User: The target is a STAS/SEC14 domain-containing protein from an Anaerolineales bacterium.

Target sequence: MNQTTANNKSSQVFYNDNGYVEMRFDGIISTSELRRLLYEMNQLVDVHGPTGVLLDGRNGRLNHDAGTLMALSETVITSQLTHMVVLTHISANRRDVIVKNPKGIVPQISALTLAVPLVYMANEDEARRWAASSSQRHNSQS

Starting minibinder: MTDEDLDRVLDEADRIVDENAEAFIALLRRARGRPPSPEEARVALDELEADWREGAVLNELERRRQ

Here is the predicted structure of the unmutated complex.
């Protein structure tokens, strides 16, 4: 019984009115807090069906350690999210193409890997449009 | 960021993936209900490494901006 506390200027997860899950990170995110936020994200994706996710990381940072790796990996492997955009201060225009092998065929073959498109954007309006777009989804059928 | 700094960030990222590769493959097996083939495992680990490397670099760049 201690599920009360989290709401004060802390990180948030909610379903955005434009049809995607939004996560906002605030401060340095511990592994346990990350697991809680990812669990909440998965609950929303399950309730609303497969959807995009916007992760607003402009005011937050993850520890880059093994706990974080495994928390993210578990989520990516088990989630029904279809694509993710990370909103960051760092533009990654070249990195938009780092989402490897997004050509439709691979998602059919590699359902095991969640070949989930992931992009980084610095422009908030662009990121929100990308998160809401159904054209970014990878179908398991071609 | 210097070339030396980048190498250090990437080496640490690779080390973390290498140390947890077996656990990651175990996650895949549990989620799918069957062991991945060698090719499936290789592709999944390559994707994990690429994503983790990129996140590590962006995290370091953001730290330097702050």
């Amino acid at each position: 019984m201690n599920q009360t506390t989290a709401n004060n200027k802390s990180s948030q997860v909610f379903y955005n009115d434009n049809g995607y899950v939004e996560m906002r990170f605030d401060g340095i995110i511990s592994t346990s807090e990350l697991r809680r936020l990812l669990y909440e994200m998965n609950q929303l994706v399950d309730v609303h069906g497969p959807t995009g996710v916007l992760l607003d990381g402009r005011n937050g940072r993850l520890n880059h350690d093994a706990g974080t790796l495994m928390a993210l990996s578990e989520t990516v492997i088990t989630s029904q999210l279809t694509h993710m955009v990370v909103l960051t201060h760092i533009s990654a225009n070249r990195r938009d193409v780092i989402v490897k092998n997004p050509k439709g065929i691979v998602p059919q073959i590699s359902a095991l890997t969640l070949a989930v498109p992931l992009v980084y954007m610095a422009n908030e309006d662009e990121a929100r449009r990308w998160a809401a777009s159904s054209s970014q989804r990878h179908n398991s059928q071609s | 960021m210097t070339d030396e700094d980048l190498d250090r960030v990437l080496d640490e990222a690779d080390r973390i993936v290498d140390e947890n590769a077996e656990a990651f493959i175990a996650l895949l097996r549990r989620a799918r209900g069957r062991p991945p083939s060698p090719e499936e495992a290789r592709v999944a680990l390559d994707e994990l490494e690429a994503d983790w490397r990129e996140g590590a670099v962006l995290n370091e760049l953001e730290r330097r901006r702050q």

All structures and binding outcomes here are computed predictions, not measurements.

The first step is L58E+R65M. In the binder's second helix, L58 rests against target I90 and Y120, and R65 against H89 and I90. Which binds more strongly, variant or parent?

Expert: The parent, the starting design, is predicted to bind far more strongly. The variant has no reliable pose. Glutamate probably suits the greasy I90/Y120 surface poorly, though R65M may contribute.

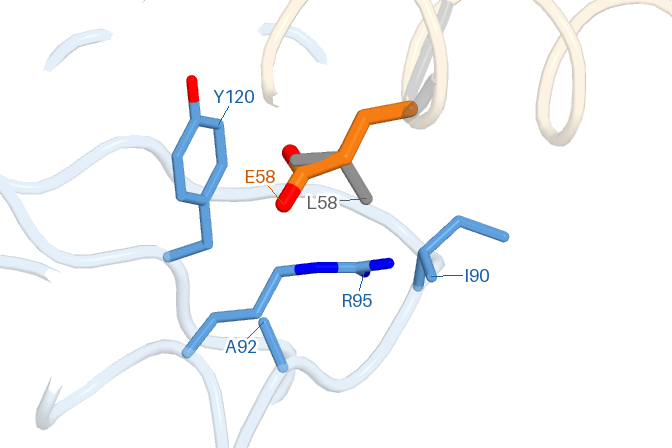
L58E overlaid on the parent's pose near target I90 and Y120, with the old side chain gray, the new orange and target residues blue. Only one of the repeated predictions is pictured each time, with dashes for its possible hydrogen bonds; the description keeps to bonds found in a majority of the models.

User: Binder E54 forms a salt bridge with target R95 and touches I98 and Y120. Does E54D+L58K strengthen the hold?

Expert: No, predicted binding gets much weaker, with no dependable placement. The shorter aspartate may not reach R95, and lysine again puts a charge where leucine met nonpolar groups.

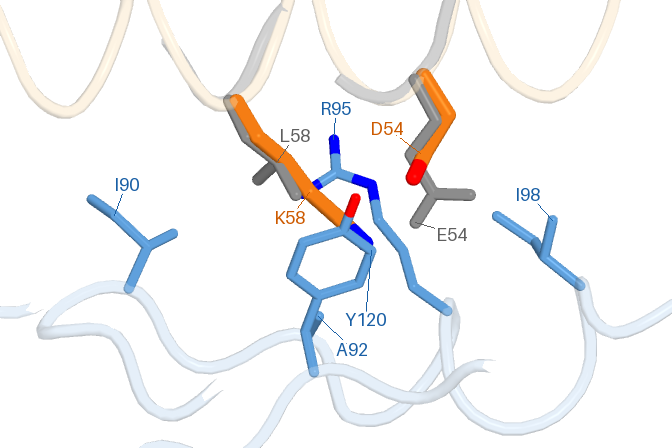
E54D+L58K overlaid near target I90, R95, I98 and Y120.

User: F24, in the binder's first helix, lies against target S73 and I77. What does F24Q+R65N do to complex formation?

Expert: Complex formation is predicted to be disfavoured, and the pose becomes uncertain. Losing the aromatic ring beside I77 is a plausible cause, as is shortening the side chain that reached H89.

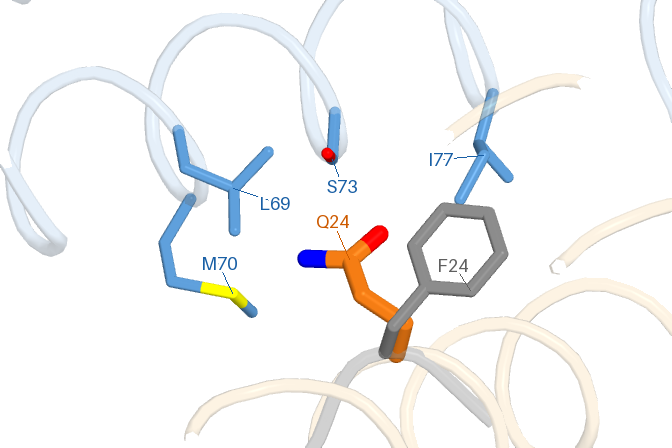
F24Q overlaid near target S73 and I77.

User: Binder L27 touches target S73, E74 and I77, while A56 contacts H64 and makes a backbone hydrogen bond to it. Is L27D+A56K tolerated?

Expert: No, much of the predicted affinity is lost, and no clear pose emerges. Aspartate would trade hydrophobic contact for a negative charge beside target E74. The bulky lysine could also crowd H64.

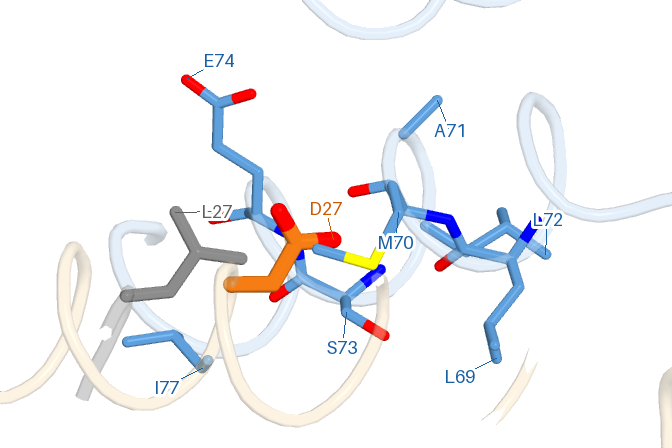
L27D overlaid near target S73, E74 and I77.

User: Binder E47 hydrogen-bonds to target T113, and L58 sits on I90 and Y120. Is binding preserved with E47D+L58P?

Expert: No, it is predicted to fall sharply, leaving no trustworthy pose. Proline is the likelier culprit, since it lacks the backbone NH a helix needs, but the two edits are not separated here.

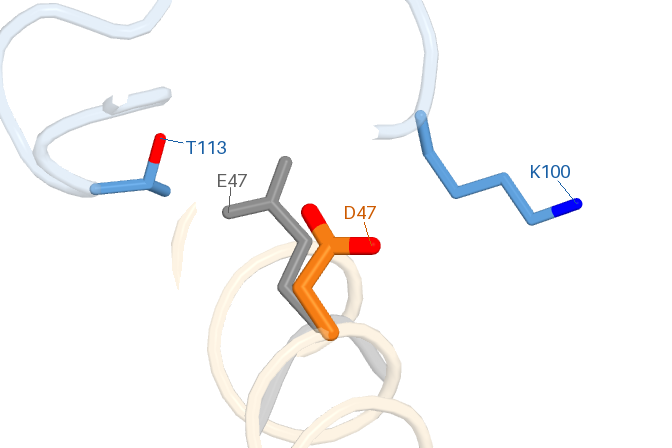
E47D overlaid near target K100 and T113.

User: Binder A44 only grazes target T113, and R63 lies against R61. Is A44P+R63G a gain-of-binding variant?

Expert: No, it shows a large predicted loss and has no settled position. Proline and glycine both tend to destabilize helices, so damage to the second helix may matter more than the contacts removed.

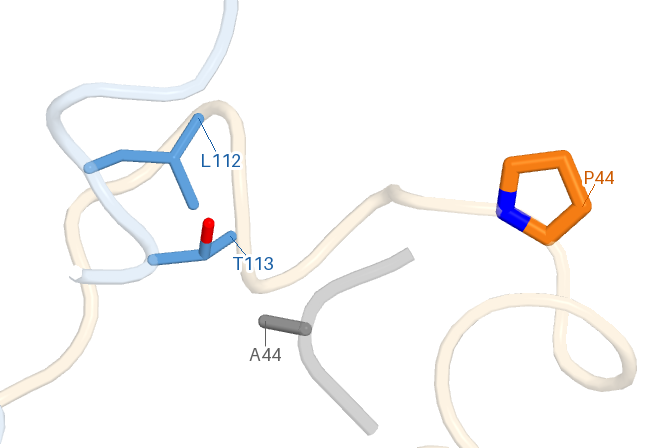
A44P overlaid near target L112 and T113.

User: Next is L58I+E62Q. Binder L58 meets target I90 and Y120, while E62 just brushes R58, R61, H89 and I90. How does it rank against the parent?

Expert: The variant appears stronger in the predictions and becomes the parent. I58 keeps both contacts and adds target T88. Q62 lies against H89 and hydrogen-bonds to the backbones of G57 and H89. Nearby, binder G55 gains a backbone hydrogen bond to H64, and binder N59 shifts from R61 to H64. A branched hydrophobe and an amide may both fit these loops better, but neither can be credited alone.

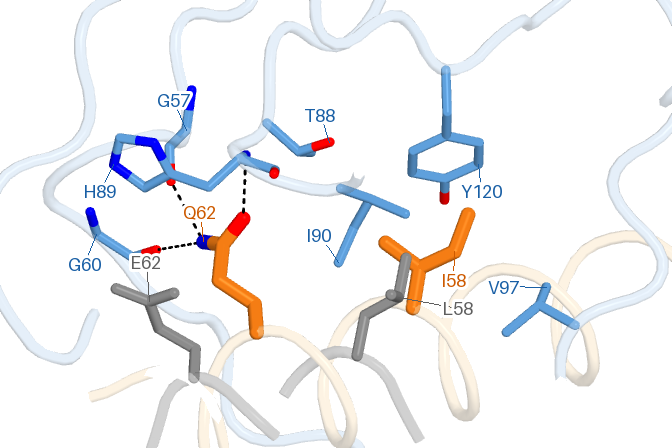
L58I+E62Q with target G57, T88, H89, I90 and Y120.

User: Does I58L+Q62L, which replaces both of those newly placed side chains, tighten the binder's grip?

Expert: No, modelled binding is far weaker, without a reliable pose. Leucine at 58 was workable in the starting design, so suspicion falls on L62, whose side chain cannot hydrogen-bond to the target backbone.

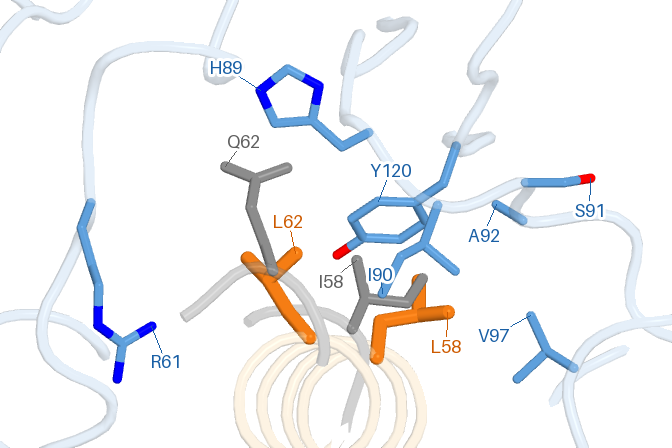
I58L+Q62L with target R61, H89, I90 and Y120.

User: Binder N20 lightly touches target A66, L69 and M70, and A50 has no lasting contact. How does N20I+A50E affect complex formation?

Expert: It is predicted to be strongly disfavoured, with the placement unresolved. Isoleucine may be too bulky where the first helix lies close to the target, although an indirect effect of A50E is possible.

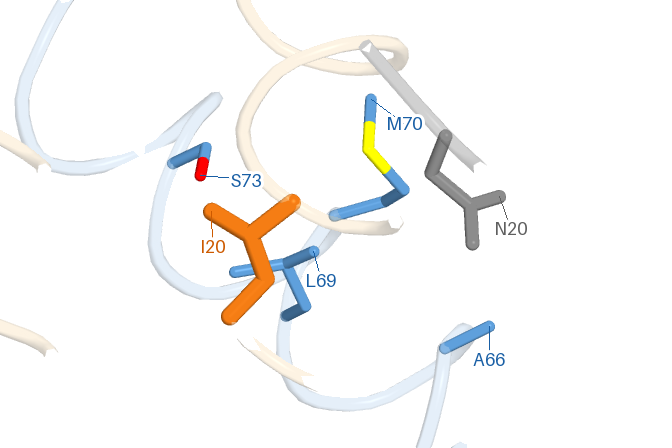
N20I overlaid near target A66, L69 and M70.

User: Binder M1 makes no stable contact, and in this parent F24 touches target S73, I77 and L114. Is M1Y+F24Y tolerated without losing affinity?

Expert: Yes, predicted affinity is about unchanged, and the parent stays. Y1 remains unengaged, and Y24 keeps S73 and I77 but not L114. Binder I58 also loses its contact with I90. Retaining an aromatic ring at 24 seems sufficient.

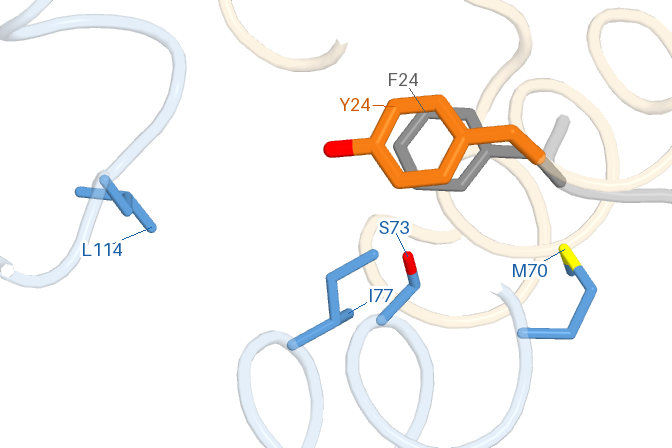
F24Y with target S73, I77 and L114.

User: Binder E47 now rests on target V106 and L114, and N59 on H64. Is binding preserved with E47D+N59S?

Expert: It is predicted to be preserved and improved, so both edits carry forward. D47 hydrogen-bonds to target S110, S59 only skims R61, L62 and H64, and binder A56 settles against H64. Shorter side chains may allow a closer fit. Since E47D is acceptable here, L58P looks more responsible for that earlier loss.

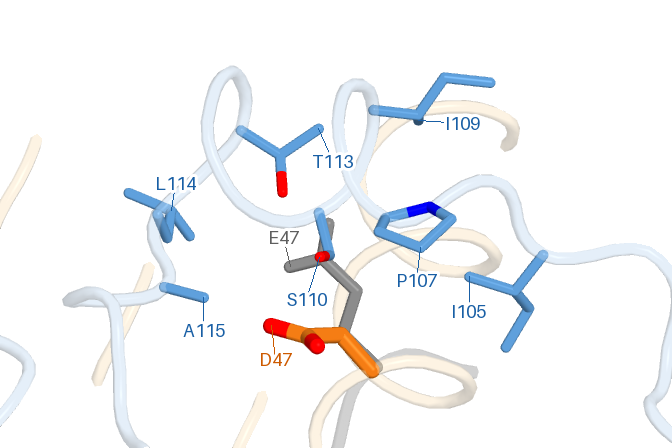
E47D with target P107, S110 and L114.

User: Should N20S count as a gain of binding? The binder's asparagine makes only glancing contact with target A66, L69 and M70.

Expert: Yes, it gains predicted binding and becomes the parent. S20 nestles against L69 and M70. Binder L6 picks up target K100, while A56 loses its hold on H64. This edit stands alone, and it suggests that a smaller side chain lets the first helix seat better.

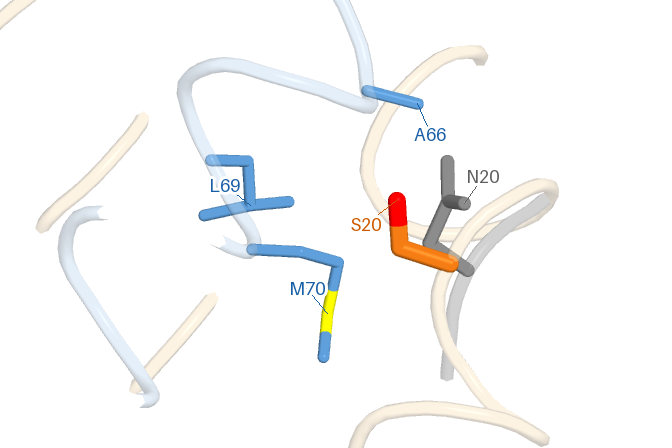
N20S with target A66, L69 and M70.

User: Binder D46 has no persistent contact, and E54 now just lies against target Y120. Which binds more strongly, D46S+E54R or the parent?

Expert: The variant is predicted to, and it takes over as parent. R54 keeps Y120 and adds a hydrogen bond to the backbone of target L118. S46 grazes K103, and binder D47 gains contact with P107. Arginine's reach and hydrogen-bond donors plausibly suit this strand, though D46S may share the credit.

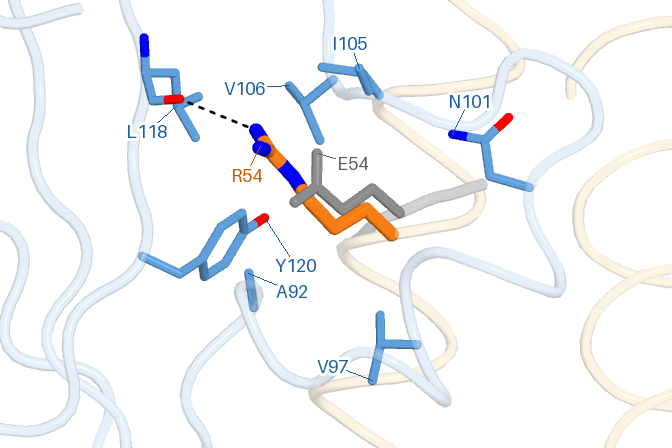
E54R with target L118 and Y120.

User: Binder S20 touches target M70, and R53 touches P102. Does S20A+R53P strengthen the interaction?

Expert: No, it is expected to become far weaker, and no convincing pose remains. Proline probably disrupts the second helix next to W52 and R54, so this says little about alanine at 20.

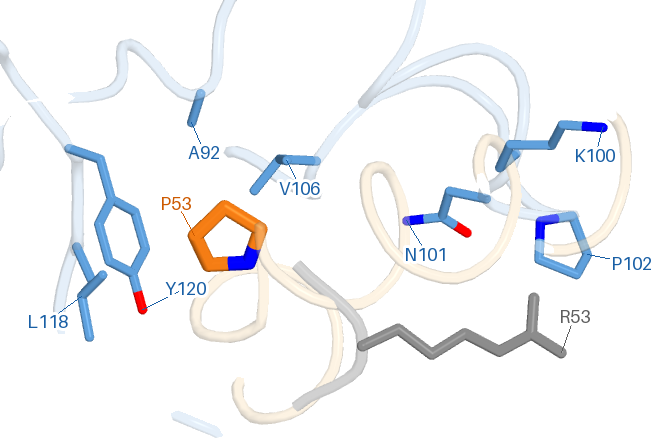
R53P overlaid near target N101 and P102.

User: In the current parent, binder S59 sits against target H64 and hydrogen-bonds to it. What is the outlook for the complex with S59E?

Expert: Its formation is predicted to be disfavoured. E59 hydrogen-bonds to the backbone of target L62 but gives up H64, and binder D47 loses P107. The long, charged side chain seems to fit beside H64 less well than serine.

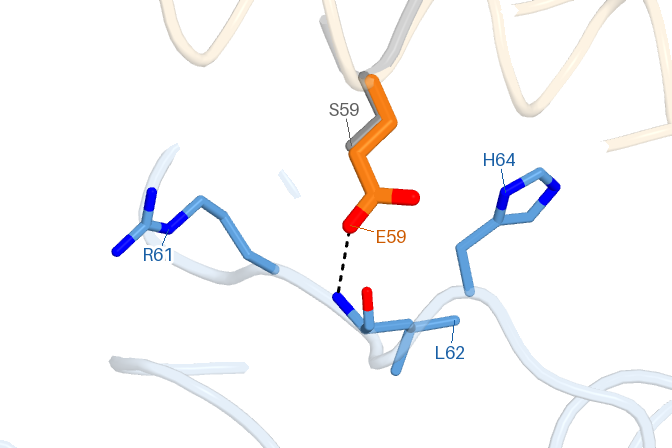
S59E with target R61, L62 and H64.

User: Binder R54 bonds to the target's L118 backbone and touches Y120, while R65 now hydrogen-bonds to H89. Is R54M+R65Y tolerated?

Expert: No, predicted affinity drops. M54 keeps Y120 but cannot donate the hydrogen bond, and Y65 leaves H89 and hardly reaches I90. Binder D47 again loses P107. The missing hydrogen bonds are a likely cause, though their shares are unknown.

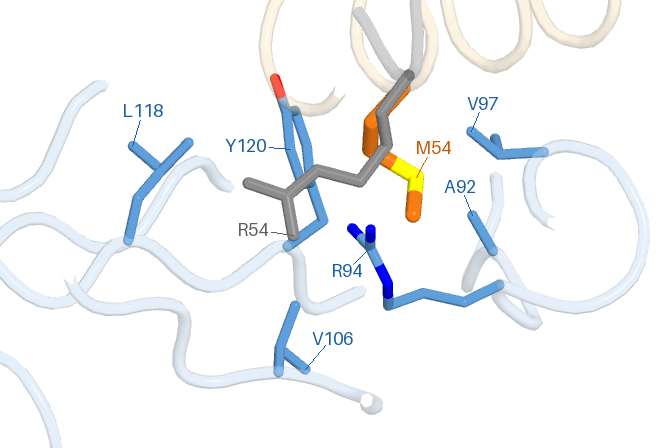
R54M with target L118 and Y120.

User: Binder S20 sits against target M70. Does binding survive S20L?

Expert: No, the prediction is a steep reduction with no credible pose. Taken with serine's gain and the loss in the isoleucine variant, this suggests that room at 20 is limited, however hydrophobic the neighbouring target residues are.

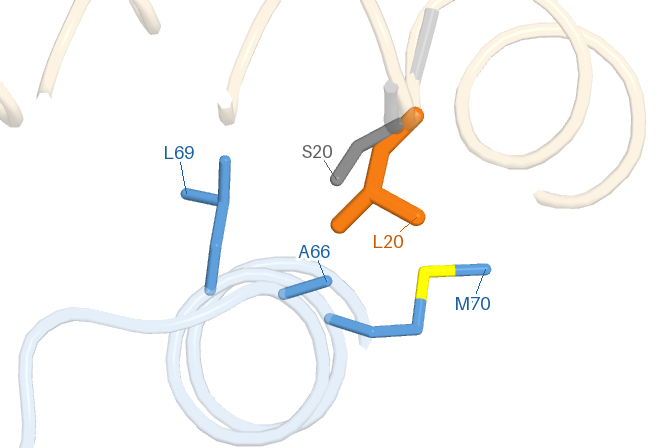
S20L overlaid near target A66, L69 and M70.

User: Binder Q62 hydrogen-bonds to the backbones of target G57 and H89. Is Q62E a gain-of-binding variant?

Expert: No, it is predicted to be neutral, so the parent stays. E62 keeps the H89 backbone bond, loses G57 and touches I90, while binder E40 gains target L112. Either polar side chain seems to serve, which hints that L58I mattered in the earlier L58I+E62Q gain.

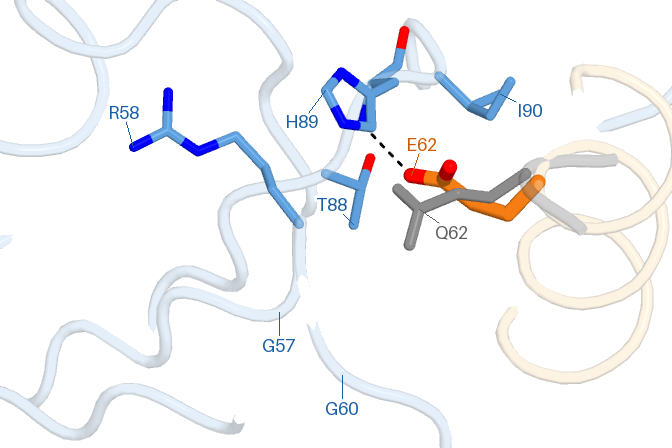
Q62E with target G57, H89 and I90.

User: Which design comes out best, and what does this target want from a binder?

Expert: The best carries N20S+D46S+E47D+E54R+L58I+N59S+E62Q. It is predicted to bind far better than the start, with a confidently modelled interface.

Final sequence: MTDEDLDRVLDEADRIVDESAEAFIALLRRARGRPPSPEEARVALSDLEADWRRGAVISELQRRRQ

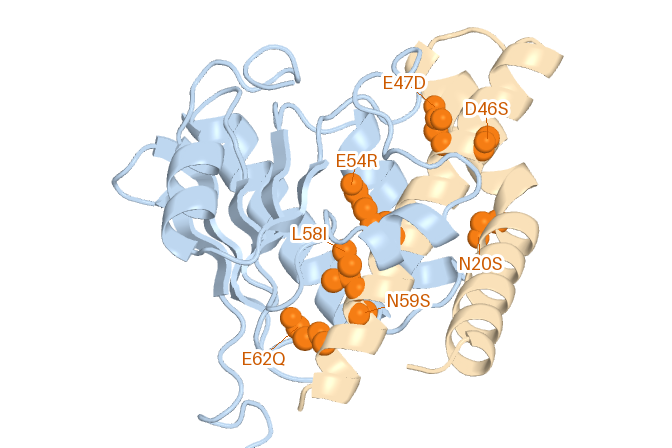
The final complex, with the target pale blue, the binder pale orange and side chains that differ from the start as orange spheres.

The predictions favor a mostly hydrophobic face against the target's A66 to I77 stretch. Binder I16, A23 and L27 lie there, along with an aromatic ring at 24 and a small serine at 20. L48 and W52, both untested, add contact with target L69.

In the second helix, they favor a hydrophobe at 58, preferably isoleucine, against target T88, I90 and Y120. Around it they favor hydrogen-bonding side chains: arginine at 54 for the L118 backbone, serine at 59 for H64, glutamine or glutamate at 62 for the H89 backbone, and arginine at 65 for H89.

They argue against leucine at 20 and glutamate at 59, each tested alone. With less certainty, because the edits came in pairs, they also argue against charge at 27 or 58, glutamine at 24, leucine at 62, and proline or glycine within the second helix.